Scientist: What surface does this minibinder cover on its target, a bacterial aldo/keto reductase?

The target is: MPQIPSLPLNDGYALPQLGLGVWQVPGDLLPTLIPQAVGQGCRLIDGAFIYGNEEAMGAGLRAAPVPREELFVTTKIWNTDQGFDAARAALEGSLRRIGLDYLDLVLIHWPCPGQDLYAETWKTLVAPQTEGLVRSIGVSNFEPAHLDRITAETGVVPALNQVEIHPGLQQSFLRAENARRGIVTQS

The 88-residue starting binder is: SLNLTVGDISISFTLVRPDGENEEMKKELKKRLKQLAKFAFDFLIDYVRENDDDEDDIELLEDEEDRFLDLVDEGDVVVVSFELKVER

Here is the predicted structure of the unmutated complex.
Amino acid sequence: MPQIPSLPLNDGYALPQLGLGVWQVPGDLLPTLIPQAVGQGCRLIDGAFIYGNEEAMGAGLRAAPVPREELFVTTKIWNTDQGFDAARAALEGSLRRIGLDYLDLVLIHWPCPGQDLYAETWKTLVAPQTEGLVRSIGVSNFEPAHLDRITAETGVVPALNQVEIHPGLQQSFLRAENARRGIVTQS
Amino acid sequence: SLNLTVGDISISFTLVRPDGENEEMKKELKKRLKQLAKFAFDFLIDYVRENDDDEDDIELLEDEEDRFLDLVDEGDVVVVSFELKVER
């Protein structure tokens, strides 16, 4: 099957328009599911630390019928790993569990404004990006005020903002606010 | 996001629809999403047959496949889940 098309991110990398999320996929299925989805033209595999299946996702990625550089691998920093040292350690932990030298994308999973660590977490991700441990950095579930704060404090705009889209909430406002900032909306 | 859930098991899709995408590009993206979704439903049906072999569960998956594909065709991106209780 032909590869699913990609579109540009604001950092010079490209994002496949359609990907496979692995939340609640049992680890024993991932070594089979991921290679077959890649055979259908999927290249983006969307994981997260909190899903509890990063090792199995890694096994599936290694079994996929394409080279690593054709895959787009995402993980996310969970709420309890926010903060300067914790976020860096979490990223390195995800690399070890998945078995990769680099990630294509890392997201802050939730802003968690009550703990007030998301801006520090965002600032932390710049060094791993510069070091080549992660290509693109982004956020998930961020509102415009959160986006403004992290941009103001770091000068670095997220490549994308992953948000849920519901029948009763099409996110027209947030999609427009992301677009004004050069941020891709991924649903 | 578009989600497919069977009991404790979920397969979801990430989707990007840039502003100003023309109708031809939208049709192609919908076609690819339907293709990937059909694959995912077939994968889950096979899993149920291997572990549960419950014809009611399989029929539910087939009905949800039809509903999901209709929602994709309508152009709405809807988080769709149904709960399939698999006895352990």

Colleague: It covers an exposed strand edge and the largely hydrophobic patch beside it. The binder's second strand pairs with the target backbone between Q17 and Q24, while its first helix lies over target L18, L29 and L33. Every structure and binding outcome here comes from prediction, not measurement.

Scientist: Call the best design so far the parent. Tell me whether I9V, V16T and Q35R affect binding.

Colleague: They seem to: predicted binding improves, and this variant becomes the parent. On the binder's helix, R35 hydrogen-bonds to target Q40, which Q35 only grazes, and reaches target M1. On its strand, V9 still meets target P26 and L29, and T16 keeps the backbone pairing with target Q17 while giving up V184 and Q186. Arginine's reach may help, but no swap is isolated.

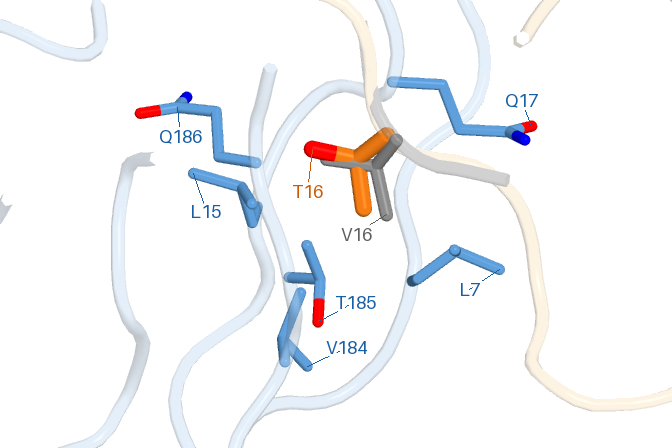
Binder V16T near target L7, L15 and Q17, with the old side chain gray, the new one orange and target residues blue. Here and below, any dashes link polar atoms that lie close in one sampled model; some don't hold up in repeat predictions, and the text doesn't count them.

Scientist: Can the F13W and S81D variant out-bind the parent?

Colleague: No, it is predicted to fall short. Binder W13 keeps phenylalanine's contact with target L20 and adds G19. D81, on the binder's third strand, stays against target H166 and P167. The larger ring may crowd the strand edge, or the charge may be costly to shield from water.

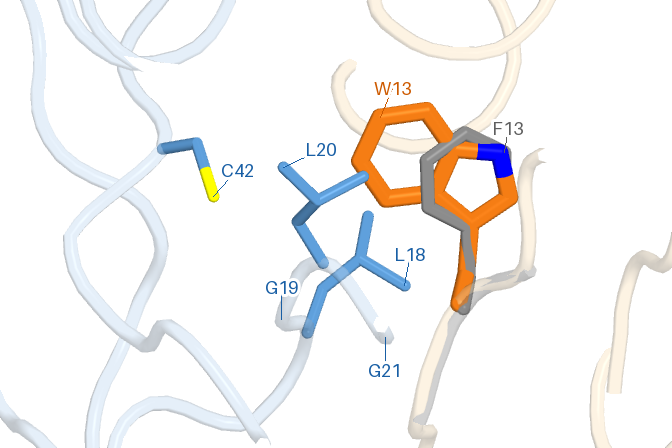
Binder F13W beside target G19 and L20.

Scientist: Would S10W with V79Y strengthen the grip?

Colleague: No, the modelled grip weakens. Binder W10 stays paired with target Q24 and adds contact with W23, but binder loop position 79 leaves target Q170 and only skims S187. Binder L15 and L29 also lose target L18, which may outweigh anything tryptophan adds.

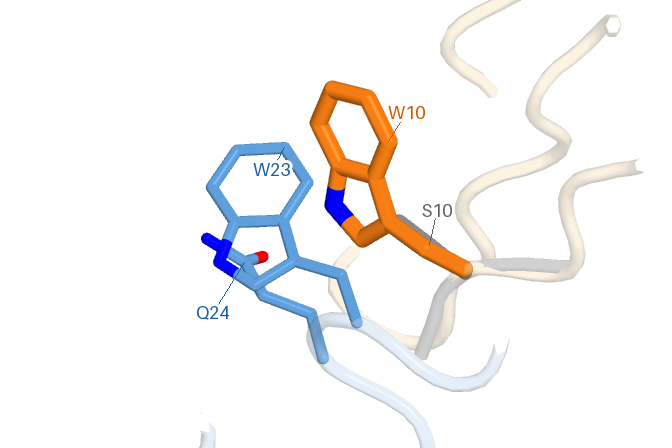
Binder S10W beside target W23 and Q24.

Scientist: Tell me whether S12P and D19I affect binding.

Colleague: They seem to: predicted binding weakens. Binder P12 keeps a backbone bond to target G21 and touches W23, while I19, in a binder loop, settles against target R175 and A179. Yet binder L15 and L29 again lose target L18. Proline's constrained backbone may distort the strand.

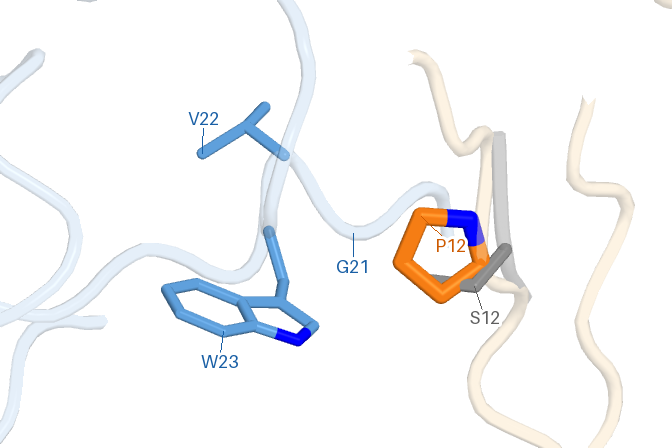
Binder S12P near target G21 and W23.

Scientist: Can R35K with Y47Q out-bind the parent?

Colleague: No, it falls short in the predictions. Binder K35 still reaches target M1 but lacks arginine's hydrogen bond to Q40. Further along the helix, binder Q47 meets target L29 with a polar amide in place of a ring. Either change could be responsible.

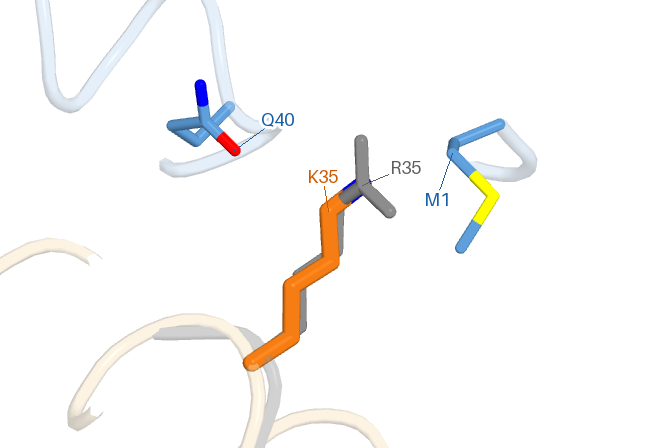
Binder R35K near target M1 and Q40.

Scientist: Would F13L and V78N strengthen the grip?

Colleague: Yes, computed binding strengthens, making this the new parent. The contacts don't explain it well: binder L13 only brushes target G19 and L20, and binder N78 gives up valine's faint contact with target I165 and R175. Leucine may fit more easily, or asparagine may better suit an exposed loop.

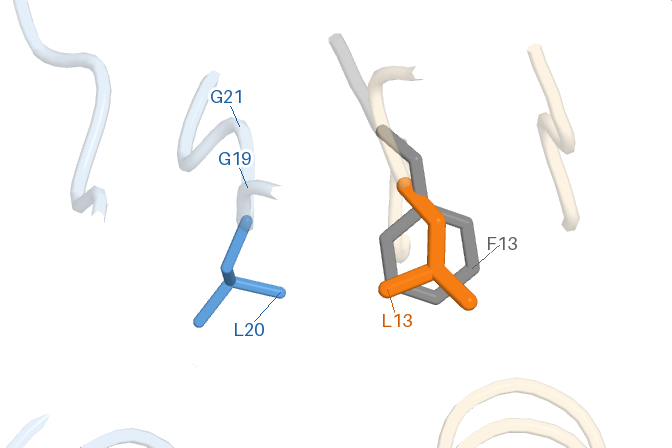
Binder F13L beside target G19, L20 and G21.

Scientist: Tell me whether D19M and L36I affect binding.

Colleague: They don't appear to in the predictions, so the parent stays. Binder M19 finds target L7 and P8, while binder I36 trades target L18 for A37 and keeps Q40 and C42. Hydrogen bonds to target G19 and Q17 are lost, perhaps offsetting the gains.

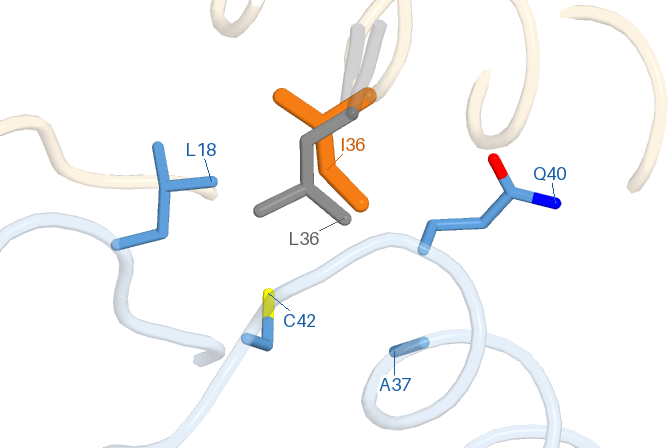
Binder L36I among target L18, A37, Q40 and C42.

Scientist: Can a variant with S10G, L13A and F39A out-bind the parent?

Colleague: No, it is predicted to fall far short, and it cannot be placed reliably on the target. In the parent, binder F39 spans target L33, Q36, A37 and Q40, and binder S10 bonds to target Q24. Removing that ring, shortening L13 and loosening the strand with glycine could all contribute.

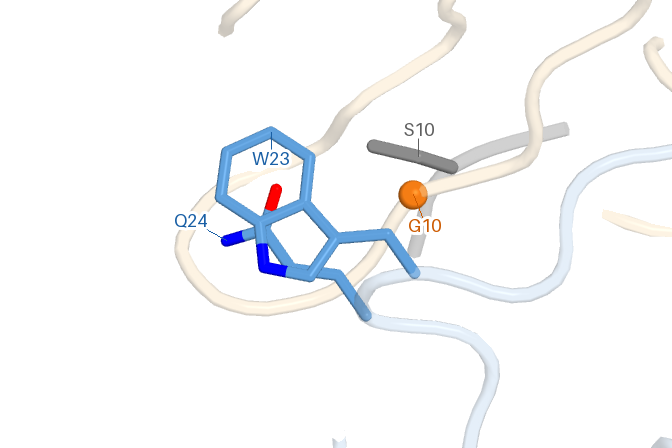
Binder S10G near target W23 and Q24.

Scientist: Would R32Q and V79I strengthen the grip?

Colleague: No, predicted binding stays roughly where it is, and neither is kept. Binder helix position 32 shifts from target I4 and P5 to Q3 and I4, so arginine seems dispensable there. Binder position 79 loses only a glancing contact with target Q170.

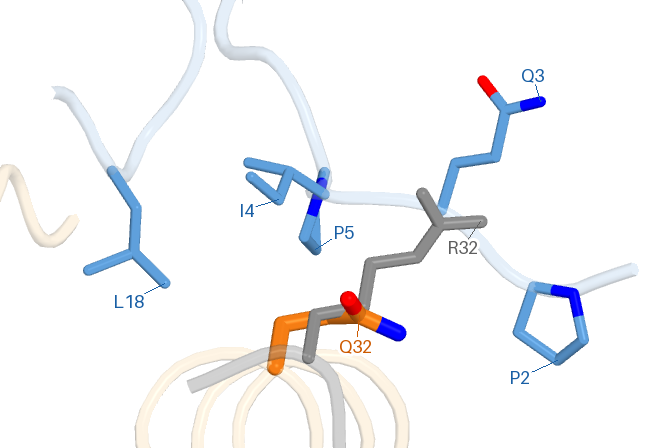
Binder R32Q near target Q3, I4 and P5.

Scientist: Tell me whether L13N and P18A affect binding.

Colleague: They seem to: predicted binding weakens sharply, and the binder shifts on the target. Binder N13 no longer holds any contact near target L20, and binder A18 loses the loop proline's contact with target L7. Hydrogen bonds to target Q24 and G19 also go. A polar group probably suits this hydrophobic patch poorly, and proline may brace the strand's end.

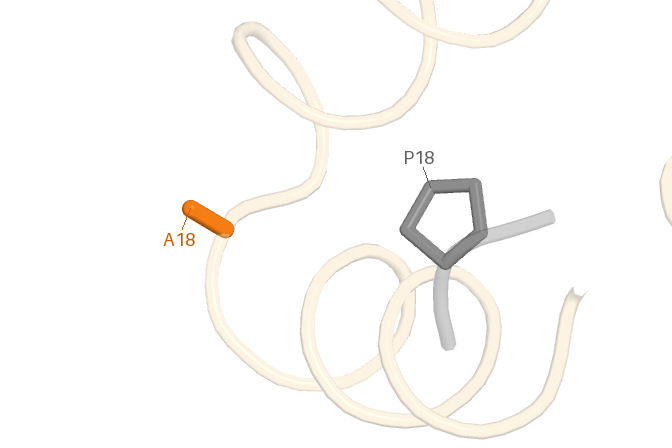
Binder P18A, with the old binder laid onto the new pose and no target residue close enough to draw.

Scientist: Can V9A with Y47F out-bind the parent?

Colleague: No, its computed binding falls far short. Binder A9 keeps target P26 but loses L29, while binder F47 still touches that leucine without tyrosine's hydroxyl. Binder S10 also loses a hydrogen bond to target Q24. This end of the interface may loosen, though such small changes hardly explain so large a drop.

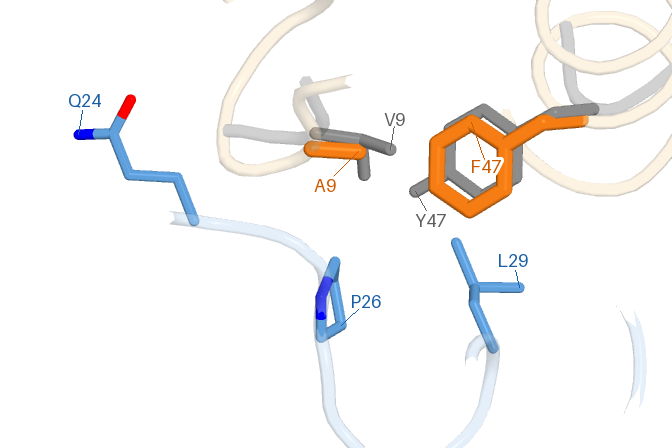
Binder V9A and Y47F near target Q24, P26 and L29.

Scientist: Would T14A and N22T strengthen the grip?

Colleague: No, expected binding is about the same, so the parent stands. Binder A14 loses threonine's side-chain hydrogen bond to target G19 but keeps the backbone pairing, which may matter more. Binder loop position 22 has no lasting target contact either way.

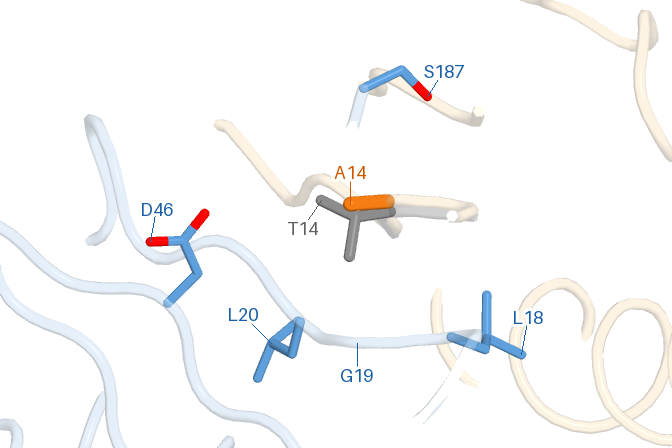
Binder T14A near target G19 and D46.

Scientist: Tell me whether R32N and D63K affect binding.

Colleague: They seem to: predicted binding improves, and both carry forward. Binder N32 keeps target I4 and releases P5, while position 63, on the binder's second helix, stays off the target. Elsewhere, binder L15 regains backbone pairing with target S187 and binder R35 reaches target P2, although binder V9 loses target L29. The benefit may be indirect, and neither swap can claim it alone.

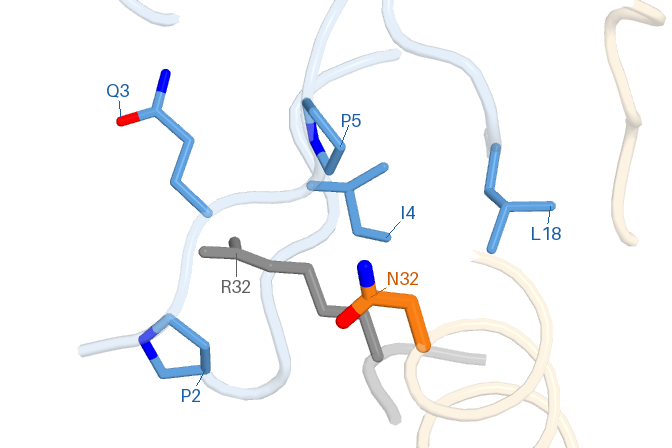
Binder R32N near target P2, I4 and P5.

Scientist: Can S12T with L15V out-bind this parent?

Colleague: No, it ties in the predictions and is set aside. Binder T12 still pairs with target G21, and binder V15 preserves leucine's contacts with target L18 and S187. Both branched residues suit a strand and appear to do the same jobs as before.

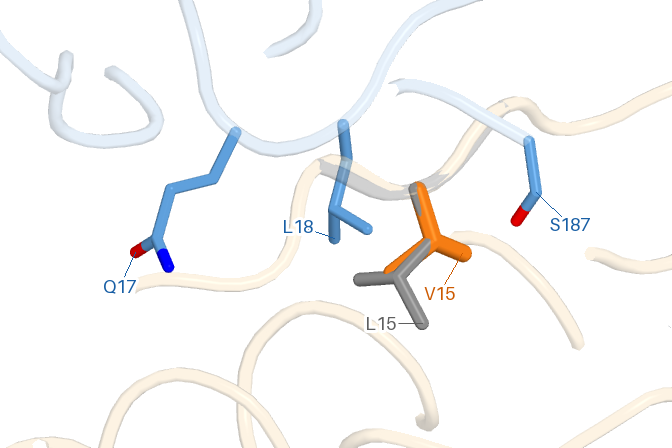
Binder L15V near target Q17, L18 and S187.

Scientist: Would S12T with T14S strengthen the grip?

Colleague: No, modelled binding stays about level, and the parent remains. Binder T12 again pairs with target G21. Binder S14 keeps its hydrogen bonds to target G19 but loses D46 and Q186, suggesting that threonine's methyl group adds little.

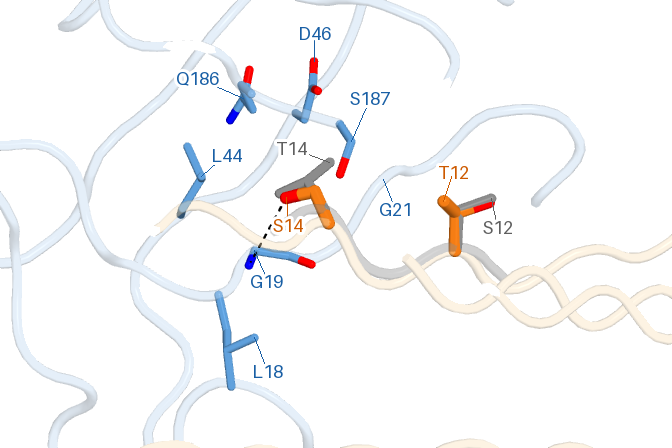
Binder T14S and S12T near target G19, G21, D46 and Q186.

Scientist: Tell me whether D19V and F43V affect binding.

Colleague: They aren't predicted to, so neither is kept. Binder V19, like aspartate, only grazes target A179. On the helix, binder V43 keeps target L33 but loses T32, and binder Y47 slips off target L29. A smaller hydrophobic residue seems sufficient at 43.

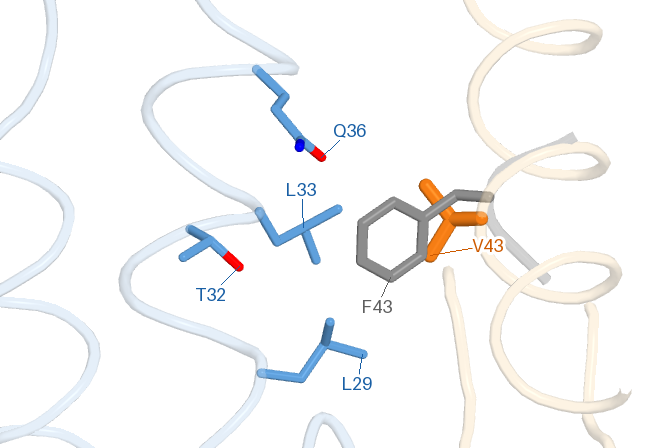
Binder F43V near target L29, T32 and L33.

Scientist: Which design comes out best overall?

Colleague: The one carrying I9V, F13L, V16T, R32N, Q35R, D63K and V78N. It is predicted to bind far better than the start, with a confidently modelled interface.

Its sequence is: SLNLTVGDVSISLTLTRPDGENEEMKKELKKNLKRLAKFAFDFLIDYVRENDDDEDDIELLEKEEDRFLDLVDEGDVNVVSFELKVER

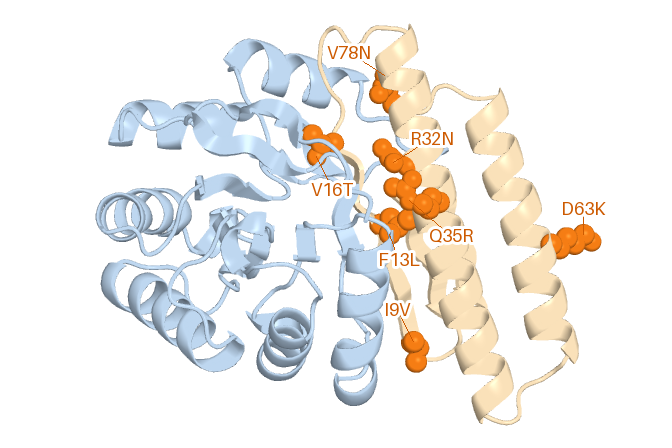
The final complex, with the target pale blue, the binder pale orange and side chains that differ from the start as orange spheres.

Scientist: So what does this target want from a binder?

Colleague: The predictions favor a paired strand backed by a hydrophobic helix face. Binder positions 10, 12, 14, 15 and 16 bond through their backbones to target Q24, G21, G19, S187 and Q17, respectively. Small residues serve at 10, 12 and 14, leucine or valine at 15, and threonine at 16. Binder L29, L33 and L36 cover target L18, while binder I11, F39 and F43 cover target L33.

Because the swaps come in groups, individual preferences are inferences. On the binder, the predictions lean toward valine at 9, leucine at 13, proline at 18, asparagine at 32, tyrosine at 47, and arginine at 35 to reach target Q40. They disfavor variants that put tryptophan, proline or glycine into the pairing strand, make 13 polar, or trim 9, 13, 18 or 39 to alanine.